# Side-chain edits in a nanobody against reactive intermediate/imine deaminase

The target, reactive intermediate/imine deaminase: MKQKVEADKAPKATGPFSQAIISGNLVFTSGQVYLTPEGKLLEGTIEDQTHQAMKNLQEILKAAGVAFSDVVKTTIYVTDMANYGKINEVYGSYFSDPFPARETVCVKELPLGAKLEISMIAFAKGKPQNVVN

The starting binder, a 121-residue nanobody (VHH): DVQLQESGGGSVQAGGSLTLSCTASGLISRLAFIGWYRQAPGKERELIATISKKGIPTYKDSVQGRFIITRDNTGDNTKSTVTLQMNRLKPEDTAVYYCNTLDIDTGEDTWGQGTRVTVSS

A model of the two together, with the target as the first chain:
């Protein structure tokens, strides 16, 4: 069974997707670009934009009952590998060792003309079922 | 738990400088970056600068080149001080300035009480 996650302070899902889905002990987020909660693509430096994408993920993970320390896999999409170093520095500031597994992939384009999109898989330590009830 | 204490706010004429401080104390090893936000009258709170555990800064375009964020991690894992040097201040920099951090294990933000900066023409 899958459960939909809704986070008020992250951009609304306005298409055929959820902000995240919980299935068993795993949380799967949709890819997050740097939309503000009001639905505007943030203008600014790639560092600003990476912070916004990470803040969107923070709200979604929090609504799912997990945190960045529970993330086991991150996928980063970029449209220009020249941005890798700056994105990597901002991204890394949200974690401590051990870091999630990760790939970074350069793609032809991303939604809304974004330069960056990030998705995550987290492991949620759920309650044991039928242990003592 | 982590506590944040801001200081250094005040009034200054346009073109002047101010230095804000944020002291984080408690279980600081679980913190992500320390960030400065500001909220101008009638505006939403905005992130203007961050500094990572390694001391790497980021800046919003509106403050890039004028504000300098630094971090002092002098040997004590129970306290960290972050400084925001604000140079060439403009009236539009008038706001309440808040420091903020994120606990990476709980996903919760911690905020200071805020310090007011007023820049007059």

The site was largely helical. One stretch of the target presented Glu47, Asp48, His51, Lys55, Gln58 and Lys62, and another Glu89, Val90, Ser93 and Tyr94, with positions 65–69, Phe95 and Ser96 alongside. The binder met it with all three CDR loops and part of its framework. Numbering ran sequentially along each chain, without an antibody scheme.

Nothing was measured: all structures and outcomes were computational predictions. Each trial was built on and compared with the best design so far, the working design, and its edits were kept only if they improved on it.

## 1. Tyr59His

Binder Tyr59, in CDR2, only grazed target Thr45 and Asp48. With histidine there, binding was predicted to be poorer, and the edit was dropped. No reliable pose emerged, and such marginal original contacts did not explain the loss.

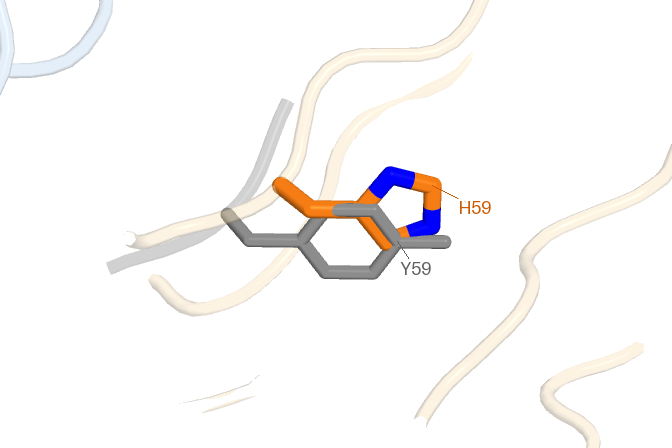
Tyr59His, with the old side chain gray and the new one orange; target residues, blue in the close-ups, were too distant to draw here. In every panel, a dashed line is a polar contact in that particular model; a bond that most other predictions lack is treated as absent in the text.

## 2. Leu102Gly

Binder Leu102, in CDR3, rested against target Gln58, Phe68 and Tyr94. With Leu102Gly, the binder was expected to bind far less avidly. The complex could not be modelled with confidence. Removing the side chain probably left a cavity beside the two aromatic rings.

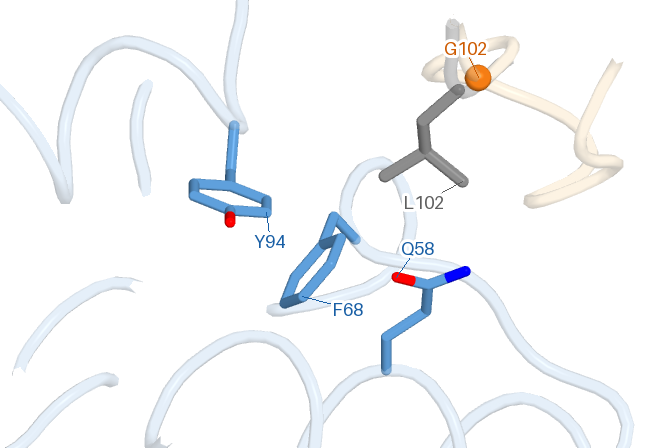
Leu102Gly laid onto the earlier design's pose, with target Gln58, Phe68 and Tyr94.

## 3. Lys53Arg + Leu102Tyr

Binder Lys53, in CDR2, hydrogen-bonded to target Ser96, while Leu102 occupied the same partly aromatic patch. The pair seemed to diminish predicted affinity greatly, leaving no dependable pose. Tyrosine may have been too bulky for the patch, but arginine could also have been responsible.

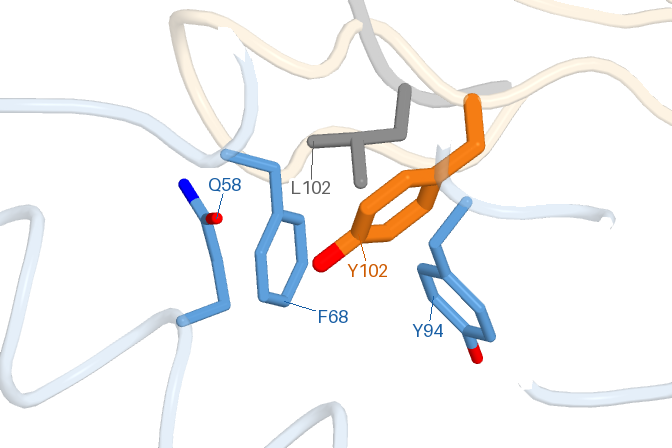
Leu102Tyr with target Gln58, Phe68 and Tyr94.

## 4. Leu102Thr + Asp109Asn

Leu102 was edited together with CDR3 residue Asp109, which formed a salt bridge with target Lys55, hydrogen-bonded to Gln58 and lay near the like-charged Glu59. Judged against the working design, the pair conferred much weaker modelled binding. Placement was uncertain. Threonine offered less nonpolar surface and asparagine gave up the charge, so either might have mattered.

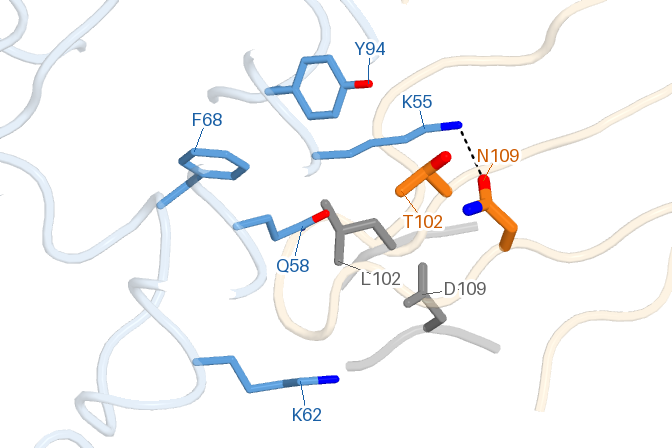
Leu102Thr + Asp109Asn with target Lys55, Gln58, Lys62, Phe68 and Tyr94.

## 5. Tyr59Gly

This edit removed the binder ring that brushed target Thr45 and Asp48. It was predicted to be beneficial for binding, and the variant became the working design.

The Gly59 backbone hydrogen-bonded to target Asp48, which binder Thr58 now also touched. Binder Ala32 gained a backbone hydrogen bond to target Ser93 and contact with Tyr94, while binder Phe33 lost its hold on Ser93 and Leu47 left target His51. Glycine probably let the backbone approach more closely than either ring allowed.

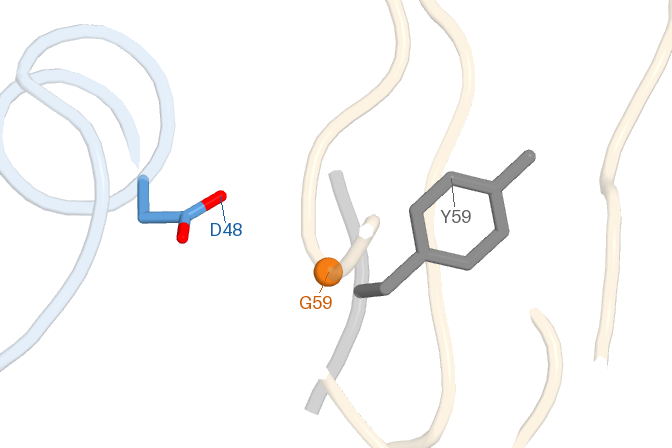
Tyr59Gly with target Asp48, the old binder laid onto the new pose.

## 6. Leu31Val + Ile104Leu

Binder Leu31, in CDR1, scarcely reached target Ser93. Ile104, in CDR3, made backbone-to-backbone hydrogen bonds with target Phe68 and Ser69 and lay against Tyr94 and Phe95. Once both edits were introduced, the nanobody became a far weaker binder in the model, with no trustworthy pose. Isoleucine's β-branch may have favored the extended backbone needed for pairing, although Leu31Val could not be excluded.

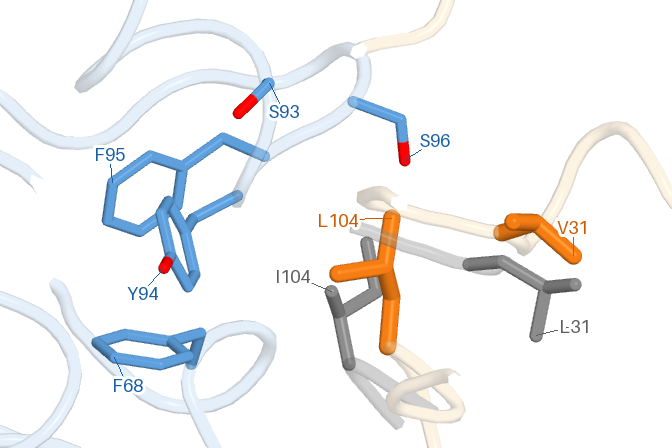
Leu31Val + Ile104Leu with target Phe68 and Ser93 through Ser96.

## 7. Lys53Gln

Binder Lys53 now lay along target Ser93 and hydrogen-bonded to the Phe95 backbone. With glutamine, binding was computed to be much poorer. No convincing complex formed, perhaps because a shorter, neutral side chain served that backbone less well.

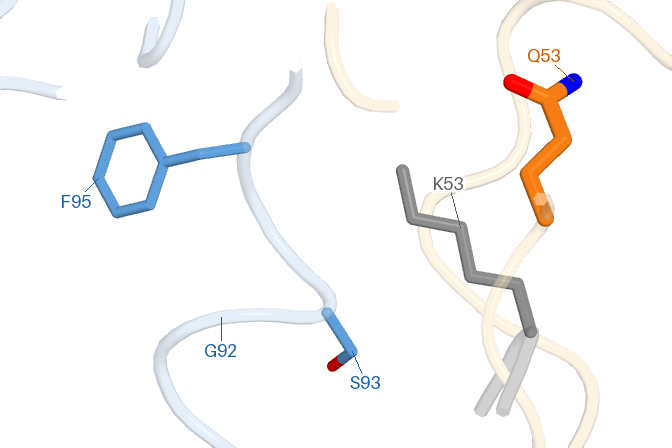
Lys53Gln with target Gly92, Ser93 and Phe95.

## 8. Phe33Arg + Glu108Lys

Binder Phe33, in CDR1, covered target His51, Lys55 and Tyr94, and Glu108, in CDR3, just reached target Lys62. With both edits, the binder was predicted to bind far less avidly, and its position was unresolved. Each placed positive charge near a target lysine, and one also removed aromatic packing; their shares could not be separated.

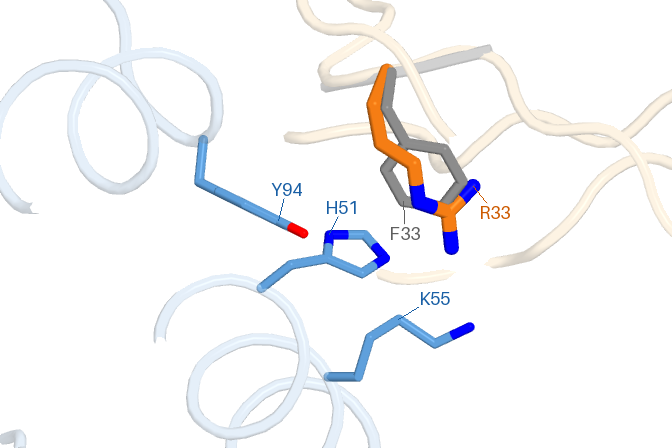
Phe33Arg laid onto the earlier design's pose, with target His51, Lys55 and Tyr94.

## 9. Ser52Tyr + Ile104Leu

Binder Ser52, in CDR2, made glancing contact with target Ser93, while Ile104 paired with the backbone of target Phe68 and Ser69. The edits seemed to diminish computed affinity sharply, giving no credible pose. This second loss involving Ile104Leu cast suspicion on it, but tyrosine might also have crowded the interface.

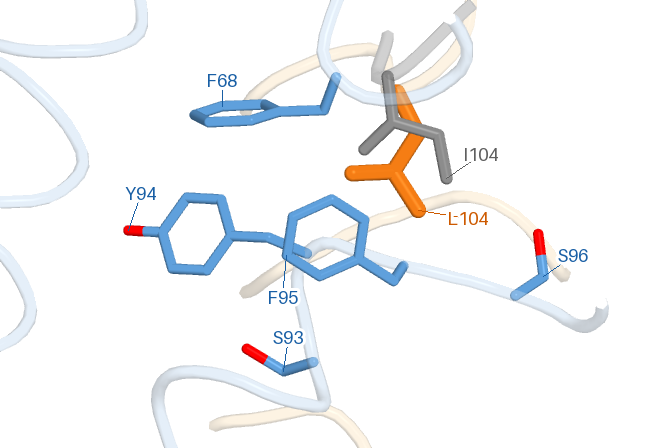
Ile104Leu with target Phe68 and Ser93 through Ser96.

## 10. Thr50Leu

Binder Thr50, in CDR2, sat against target His51. Relative to the working design, leucine conferred diminished binding in the prediction. It still touched His51, but binder Ala32 lost its hydrogen bond to target Ser93. A larger, wholly nonpolar side chain may have suited the histidine less well.

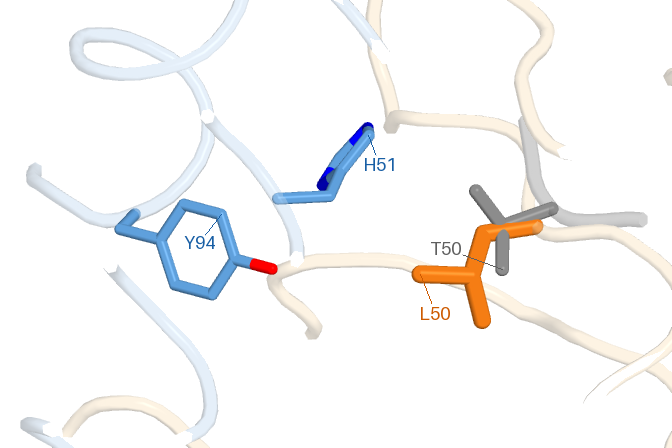
Thr50Leu with target His51 and Tyr94.

## 11. Thr58Ser

Binder Thr58, in CDR2, contacted target Glu47, Asp48 and His51. Serine was predicted to be strongly detrimental to binding, and no secure pose was found. Since it kept the hydroxyl but lacked the methyl group, nonpolar packing appeared to matter here.

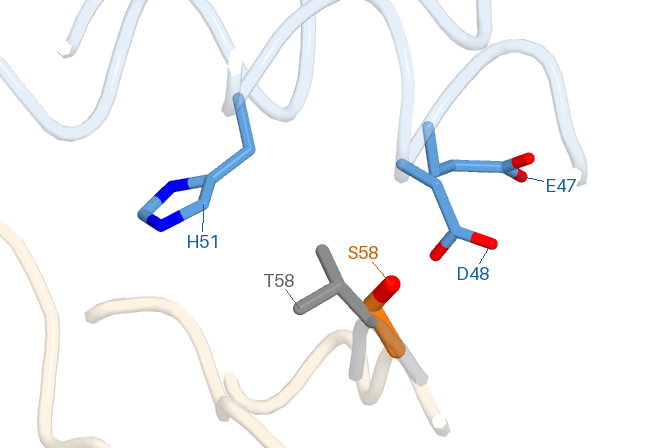
Thr58Ser laid onto the earlier design's pose, with target Glu47, Asp48 and His51.

## 12. Lys53Asn

This edit again replaced the binder lysine that reached across target Ser93 to the Phe95 backbone. Once asparagine was introduced, the nanobody was expected to be a much weaker binder. The pose was unreliable, as with glutamine, suggesting a need for length, positive charge or both.

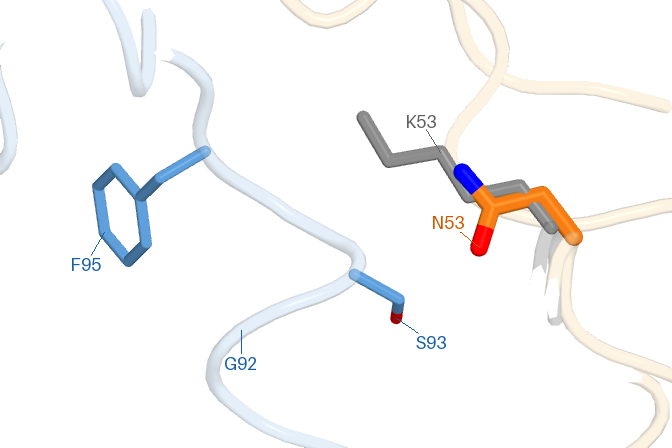
Lys53Asn with target Gly92, Ser93 and Phe95.

## 13. Thr106Ile + Gly107Ile

In CDR3, binder Thr106 skimmed target Ala67, and the Gly107 backbone hydrogen-bonded to target Gln58. With two isoleucines, binding was predicted to be better, and both entered the working design.

Ile106 remained peripheral. Ile107 traded the hydrogen bond for packing against target Lys62, Gly65, Val66 and Ala67, and binder Glu108 settled against Lys62. Covering this largely nonpolar patch plausibly explained the gain, though neither edit was tested alone.

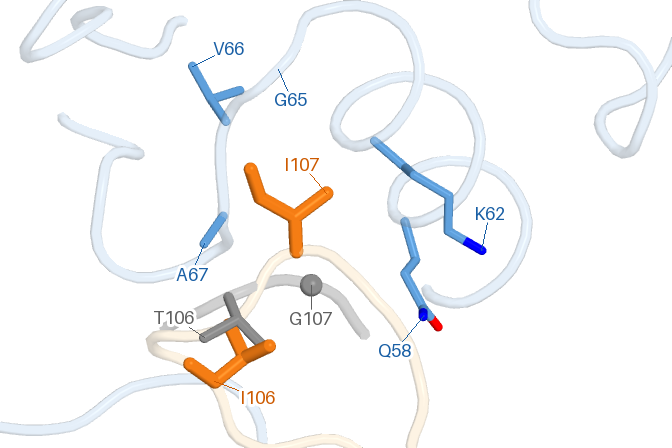
Thr106Ile + Gly107Ile with target Gln58, Lys62, Gly65, Val66 and Ala67.

## 14. Thr58Asp

Binder Thr58 lay against target Glu47, Asp48 and His51. With aspartate, the binder was computed to bind far less avidly. It could not be placed confidently, probably because a carboxylate faced two acidic residues and replaced a nonpolar contact.

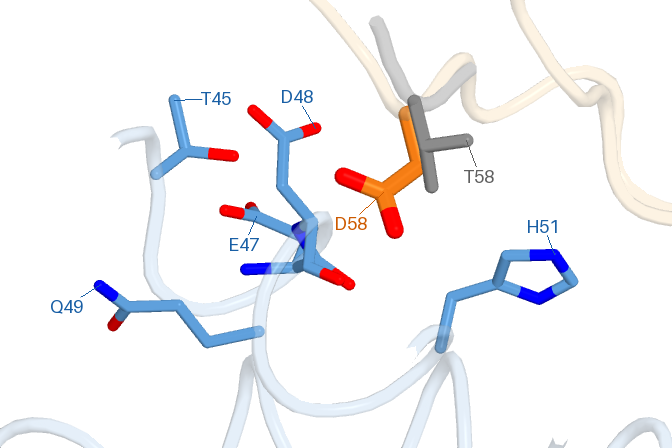
Thr58Asp laid onto the earlier design's pose, with target Thr45, Glu47, Asp48, Gln49 and His51.

## 15. Ile106Phe

Binder Ile106 had only a fleeting contact with target Ala67. Phenylalanine seemed to reduce predicted affinity severely, and the pose became doubtful. The contacts offered no explanation for so large an effect.

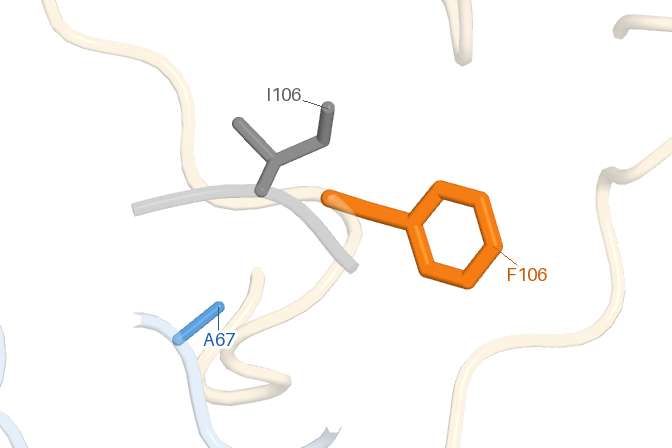
Ile106Phe laid onto the earlier design's pose, with target Ala67.

## 16. Thr50Ser + Asp105Tyr

Binder Thr50 touched target His51, and Asp105, in CDR3, hydrogen-bonded to target Ser69. Judged against the working design, the pair conferred improved modelled binding and was carried forward.

Ser50 kept the His51 contact and added a hydrogen bond to it, while Tyr105 lay over target Ser69 and hydrogen-bonded to Ser96. Binder Tyr37 regained a hydrogen bond to target Lys55. Either edit could have helped. Binder Ala32 lost its bond to target Ser93, as with Thr50Leu, so that loss alone did not determine the outcome.

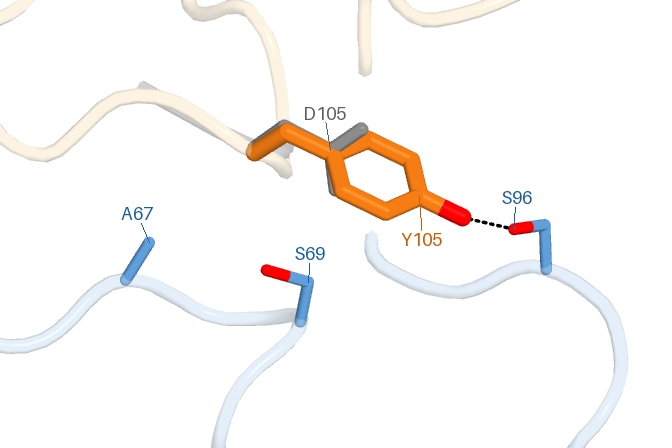
Asp105Tyr with target Ala67, Ser69 and Ser96.

## 17. Thr58Met

This edit lengthened the binder side chain facing target Glu47, Asp48 and His51. Methionine was predicted to be beneficial for binding and was kept.

Met58 retained Glu47 and His51, left Asp48 and reached target Val90. Binder Ala32 recovered its bond to target Ser93, while Phe33 lost contact with target Lys55. Together with the serine and aspartate results, this suggested that the position rewarded nonpolar reach.

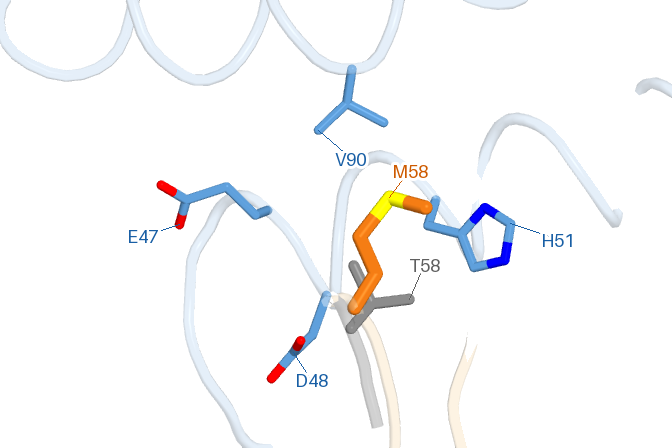
Thr58Met with target Glu47, Asp48, His51 and Val90.

## The final design and what the target favored

The best design overall: DVQLQESGGGSVQAGGSLTLSCTASGLISRLAFIGWYRQAPGKERELIASISKKGIPMGKDSVQGRFIITRDNTGDNTKSTVTLQMNRLKPEDTAVYYCNTLDIYIIEDTWGQGTRVTVSS

It carried Thr50Ser + Thr58Met + Tyr59Gly + Asp105Tyr + Thr106Ile + Gly107Ile. Its interface was modelled with confidence, and its predicted binding was far better than that of the starting binder.

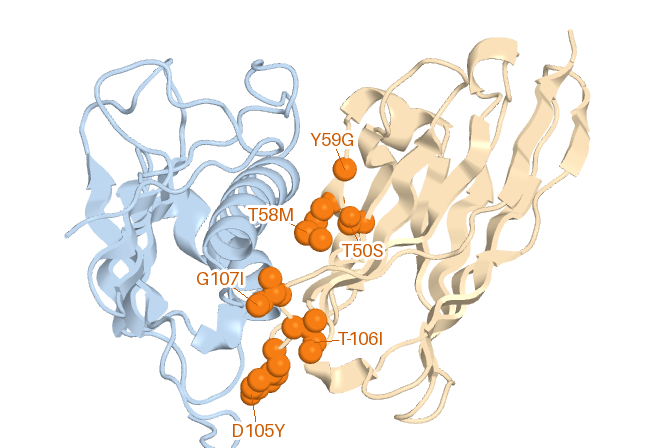
The final complex, with the target pale blue, the binder pale orange and the side chains that differ from the start as orange spheres.

The predictions favored nonpolar binder side chains of suitable shape: Leu102 against target Phe68 and Tyr94, Met58 reaching Val90 and, on evidence from paired edits only, Phe33 over His51 and Tyr94, Ile104 beside Tyr94 and Phe95, and Ile107 across Gly65 to Ala67.

Around these, they favored glycine at binder position 59, with its backbone bonded to target Asp48, and lysine at 53, beside target Ser93. The small, polar Ser50 and aromatic Tyr105 were supported jointly. Binder Glu108 and Asp109 both ended in salt bridges with target Lys62, which argued for keeping them acidic.

The binder changes to avoid, as predicted from single edits, were glycine at 102, serine or aspartate at 58, glutamine or asparagine at 53, leucine at 50, histidine at 59 and phenylalanine at 106.